Client: The target is a DUF2849 domain-containing protein from Tepidamorphaceae, with this sequence: MAKKLVAEQMVLTANRLADGRVIYLGADGWTIDLDEARIVRGAEEAEGAEEAGRKAVADRILVEPYLIEVVTVGGGVEPARLREKIRCAGPTTGHSRSAA

The starting design is an 80-residue minibinder: QSRREIKIEIKIRLIRLLNKIYRLLEEKVSGDERKLDKFLKIFSDLFKAFFKADDNGDIKKMRKIVEQIEAAIEKLEKVQ

Where does it sit?

Consultant: Mostly on target loops around L17, V63 and T92, plus the helix bearing L82, R83 and I86. The binder meets them with its first two helices. All structures and binding outcomes here are predictions, with no measurements behind them.

Client: What about changing the binder's D to N at position 32 and F to Q at position 51?

Consultant: That mutant ranks lower. F51, on helix 2, rests against target D19 and G20, and glutamine gives up those contacts. Loop position 32 makes no lasting contact, so 51 is the likelier cause.

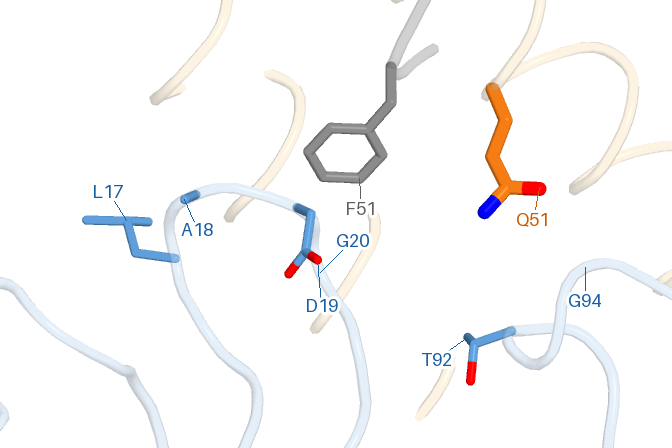
F to Q at position 51, with the old side chain gray, the new one orange, and target residues, including D19 and G20, blue. Dashes in these pictures mark polar contacts in a single prediction; the description keeps to bonds found in a majority of the models.

Client: L to E at position 18, with K to G at position 48?

Consultant: It is predicted to bind worse, with no reliable placement on the target. Binder L18 lies against target T92, while K48 grazes target H95. A partly buried charge or a helix-loosening glycine could be responsible.

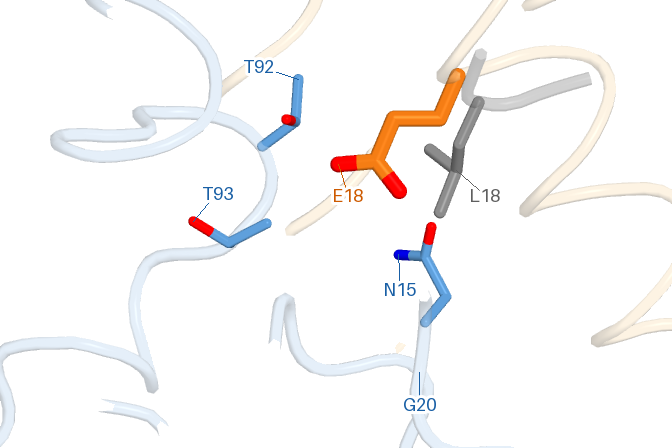
L to E at position 18, near target N15, G20 and T92.

Client: F to K at position 51?

Consultant: This edit is predicted to be deleterious, and the binding arrangement becomes uncertain. Flexible, charged lysine probably cannot replace a flat ring over target D19 and G20.

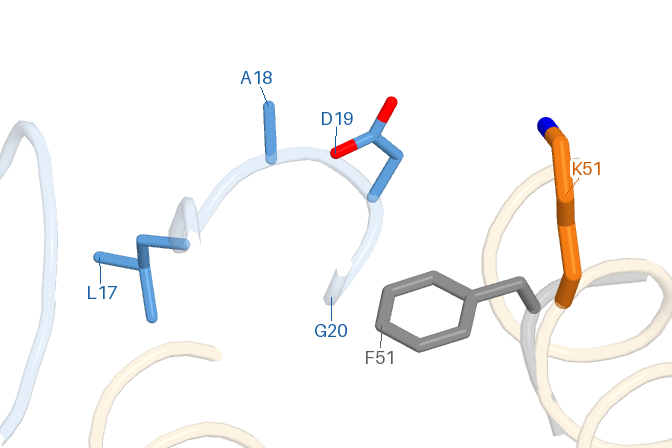
F to K at position 51, overlaid on the earlier pose beside target D19 and G20.

Client: E to M at position 5 and L to H at position 25?

Consultant: The pair is predicted to bind more weakly. M5 only brushes target R60, while H25 loses leucine's contact with target I86, and binder E26 leaves target L82. Lost hydrophobic packing is a plausible cause.

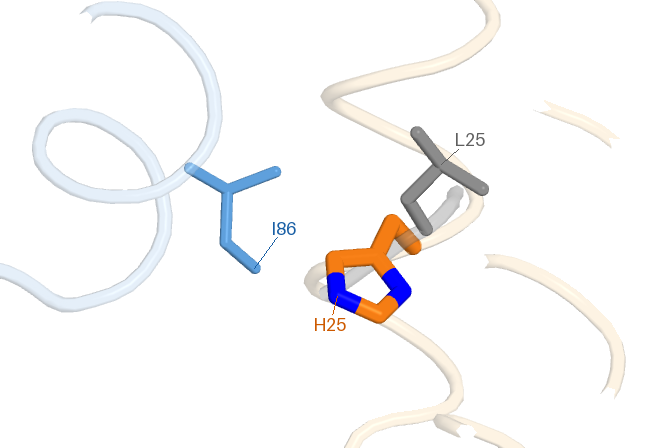
L to H at position 25, beside target I86.

Client: K to E at position 75?

Consultant: It is predicted to be neutral. Neither side chain engages the target from this helix 3 position. The starting design remains the running best.

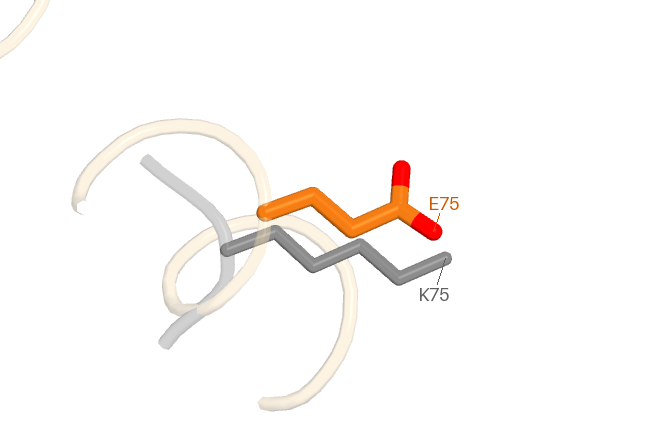
K to E at position 75, with no target residue nearby.

Client: E to W at position 26?

Consultant: That is predicted to be very damaging, leaving no dependable pose. Binder E26 sits against target L82 and R83, where a bulky ring may fit poorly and cannot complement arginine's charge.

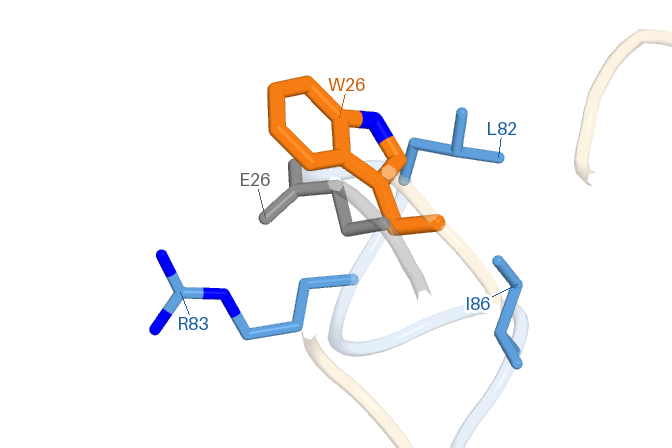
E to W at position 26, near target L82, R83 and I86.

Client: I to T at position 15?

Consultant: The mutant ranks far lower and cannot be placed with confidence. Binder I15 nestles among target N15, L17 and V63. Smaller, polar threonine probably leaves that largely hydrophobic patch poorly covered.

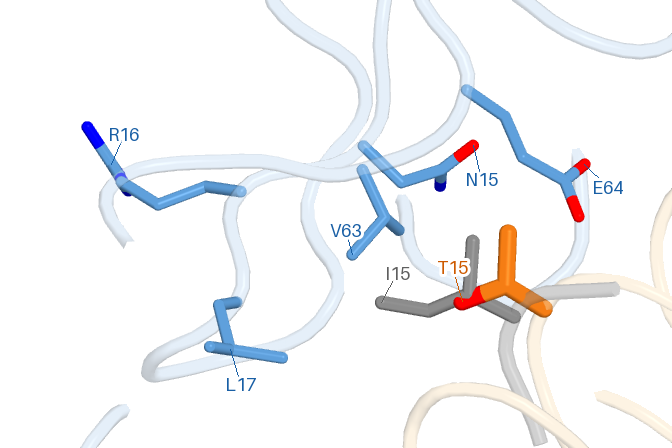
I to T at position 15, among target N15, L17 and V63.

Client: I to K at position 12, with L to F at position 40?

Consultant: It is predicted to bind far worse, and its placement is unresolved. Binder I12 contacts target V63, and L40 contacts target P91. Either charge at the first site or bulk at the second could be to blame.

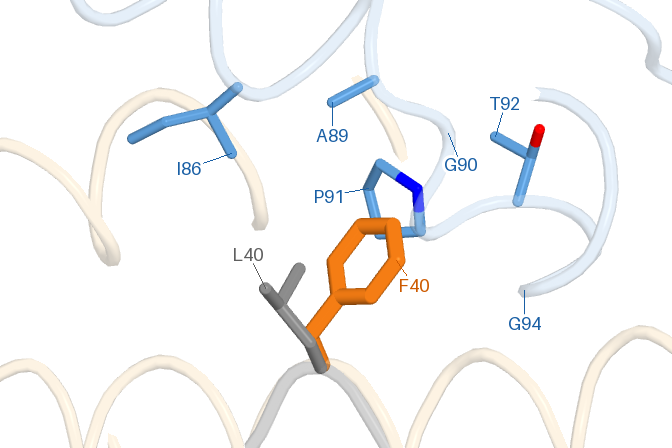
L to F at position 40, overlaid on the earlier pose near target I86 and P91.

Client: N to R at position 19 and E to D at position 26?

Consultant: Together they rank lower. R19 trades a hydrogen bond to target E64 for packing against target Y66. The shorter D26 forms a salt bridge with target R83 but no longer reaches L82. The new contacts apparently fail to repay the losses.

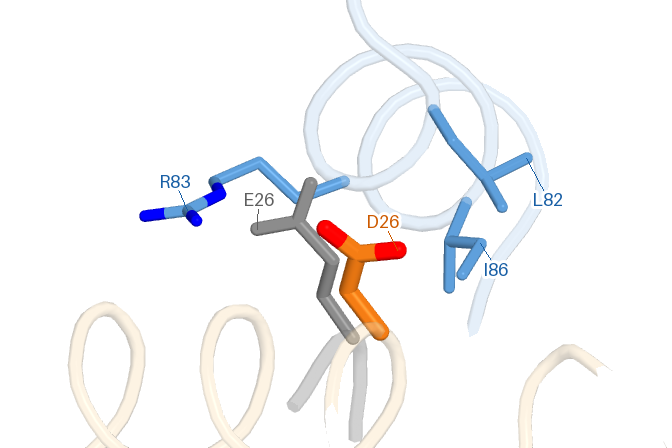
E to D at position 26, beside target L82 and R83.

Client: N to F at position 19 and K to T at position 48?

Consultant: These are predicted to be tolerated, leaving the running best unchanged. F19 lies against target E64, Y66 and R87, perhaps offsetting the lost hydrogen bond. T48 only skims target G94 and H95.

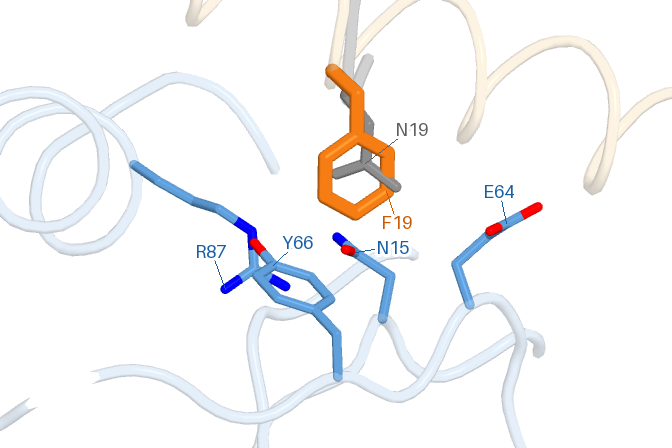
N to F at position 19, near target E64, Y66 and R87.

Client: R to L at position 13 and F to W at position 51?

Consultant: The mutant ranks about the same and is not kept. Position 13 makes no lasting contact. W51 keeps a ring over target D19 and G20 and extends to A18, while binder L40 loses target P91.

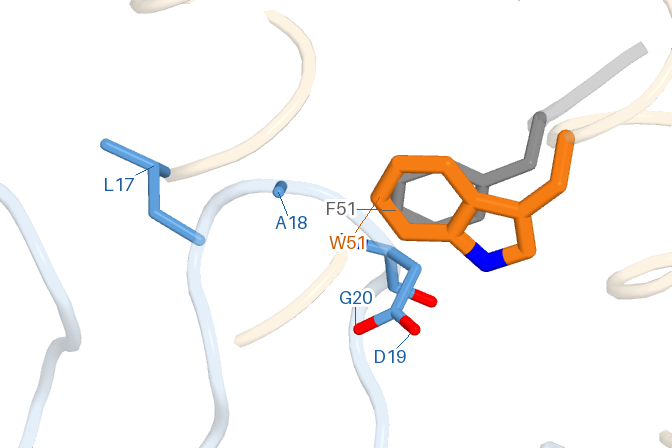
F to W at position 51, beside target A18, D19 and G20.

Client: S to G at position 30?

Consultant: This is predicted to be beneficial and becomes the running best. The loop residue eases away from target L82, while binder L36 gains target I86 and L40 loses target P91. Glycine's flexibility may let the neighboring helices settle differently.

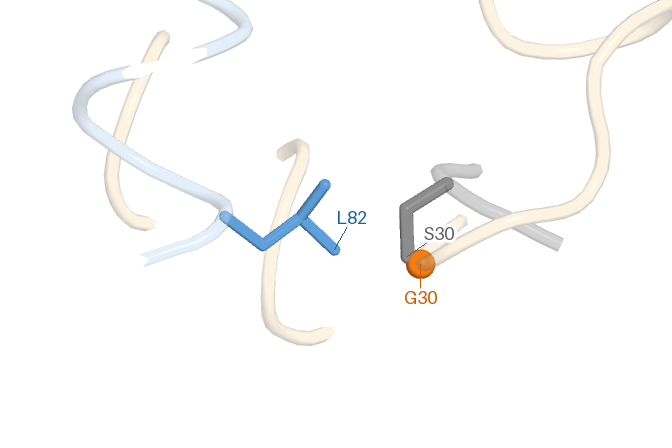
S to G at position 30, beside target L82.

Client: R to Y at position 16?

Consultant: It is predicted to bind far more weakly. In the running best, binder R16 forms a salt bridge with target E64, which tyrosine hardly reaches. Losing that charge pair probably matters, though packing also shifts elsewhere.

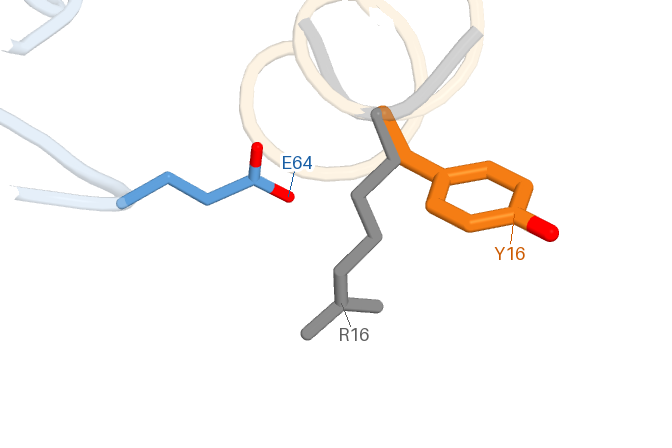
R to Y at position 16, beside target E64.

Client: L to Q at position 18, with F to W at position 51?

Consultant: The mutant is predicted to bind more tightly, so both edits join G30. Q18 lightly touches target N15 and G20, and W51 covers target D19 and G20. Binder E26 gains salt bridges to target R81 and R83 and a hydrogen bond to the L82 backbone, although binder L25 and F47 lose some packing. Tryptophan's earlier neutral showing hints at a role for glutamine, but neither edit is isolated.

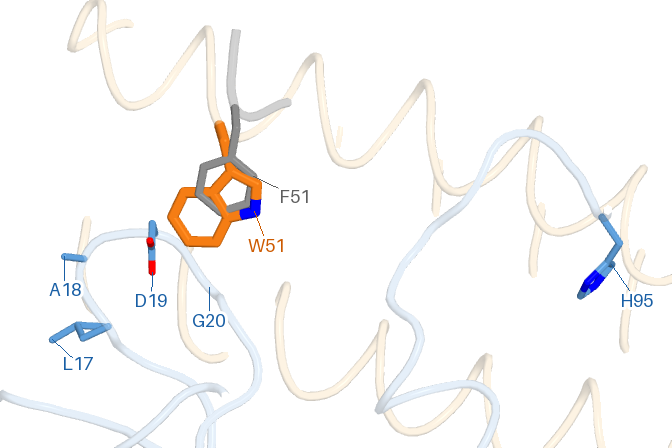
F to W at position 51, near target D19, G20 and H95.

Client: I to A at position 21 and F to S at position 47?

Consultant: The pair is predicted to be advantageous, and both carry forward. F47 by now only grazes target P91, whereas serine hydrogen-bonds to the backbone of target T92 and T93. Position 21 has no lasting contact, making those bonds the likelier explanation.

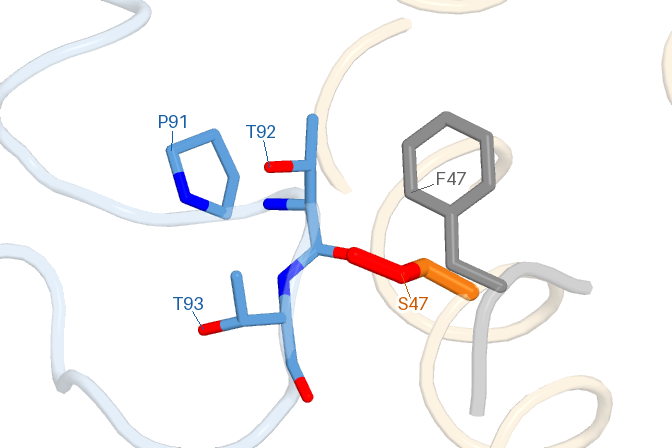
F to S at position 47, beside target P91, T92 and T93.

Client: K to Y at position 11?

Consultant: That ranks far lower, with no trustworthy pose. Binder K11 lies along target L17, where a rigid ring may not fit as a slender chain does.

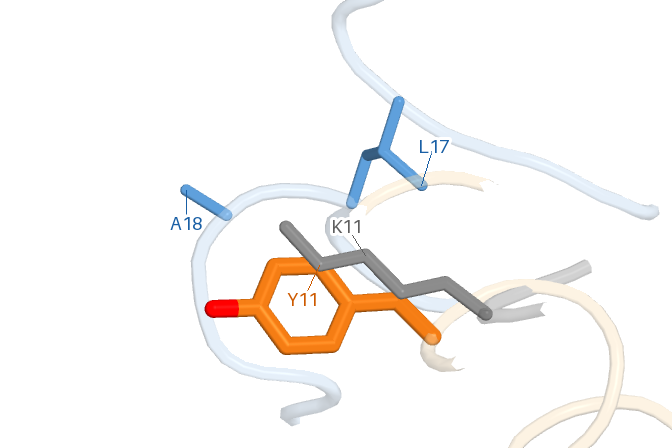
K to Y at position 11, near target L17 and A18.

Client: E to K at position 74 and K to E at position 75?

Consultant: The swap is predicted to be neutral and is not kept. Both helix 3 positions stay clear of the target.

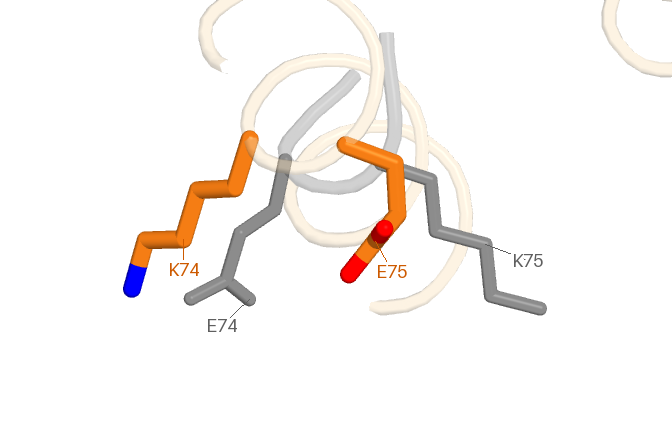
E to K at position 74 and K to E at position 75, with no target residue nearby.

Client: Which design is best overall?

Consultant: The one carrying Q18, A21, G30, S47 and W51. It ranks far higher than the start, with a confidently predicted interface: QSRREIKIEIKIRLIRLQNKAYRLLEEKVGGDERKLDKFLKIFSDLSKAFWKADDNGDIKKMRKIVEQIEAAIEKLEKVQ

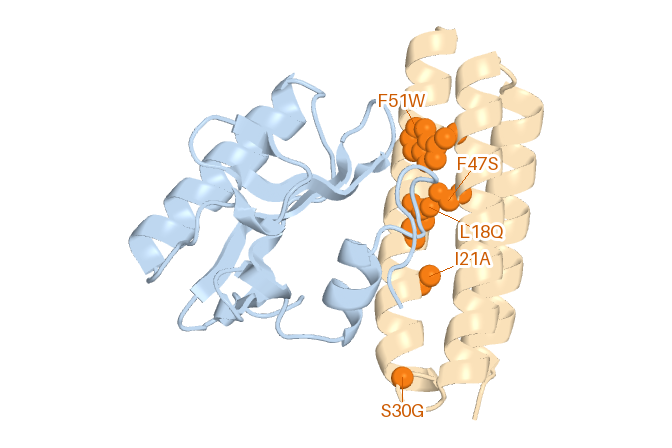
The final complex, with the target pale blue, the binder pale orange and side chains that differ from the start as orange spheres.

Client: What does this target want from a binder?

Consultant: On helix 1, the predictions favor hydrophobic I8, I12 and I15, plus slender K11, over target L17 and V63. They favor R16 and N19 near target E64, Y22 against target I86, R87 and P91, and glutamate at 26 reaching target R81 and R83.

The target backbone at T92 and T93 suits hydrogen-bonding partners, here binder Q18 and S47. Elsewhere on the binder, the predictions favor glycine at 30, leucines at 36 and 40 against target I86, and an aromatic ring at 51 over target D19 and G20.

They disfavor threonine at 15, bulky rings at 11, 16 or 26, and flexible polar side chains at 51. The charge swaps on helix 3 make little predicted difference.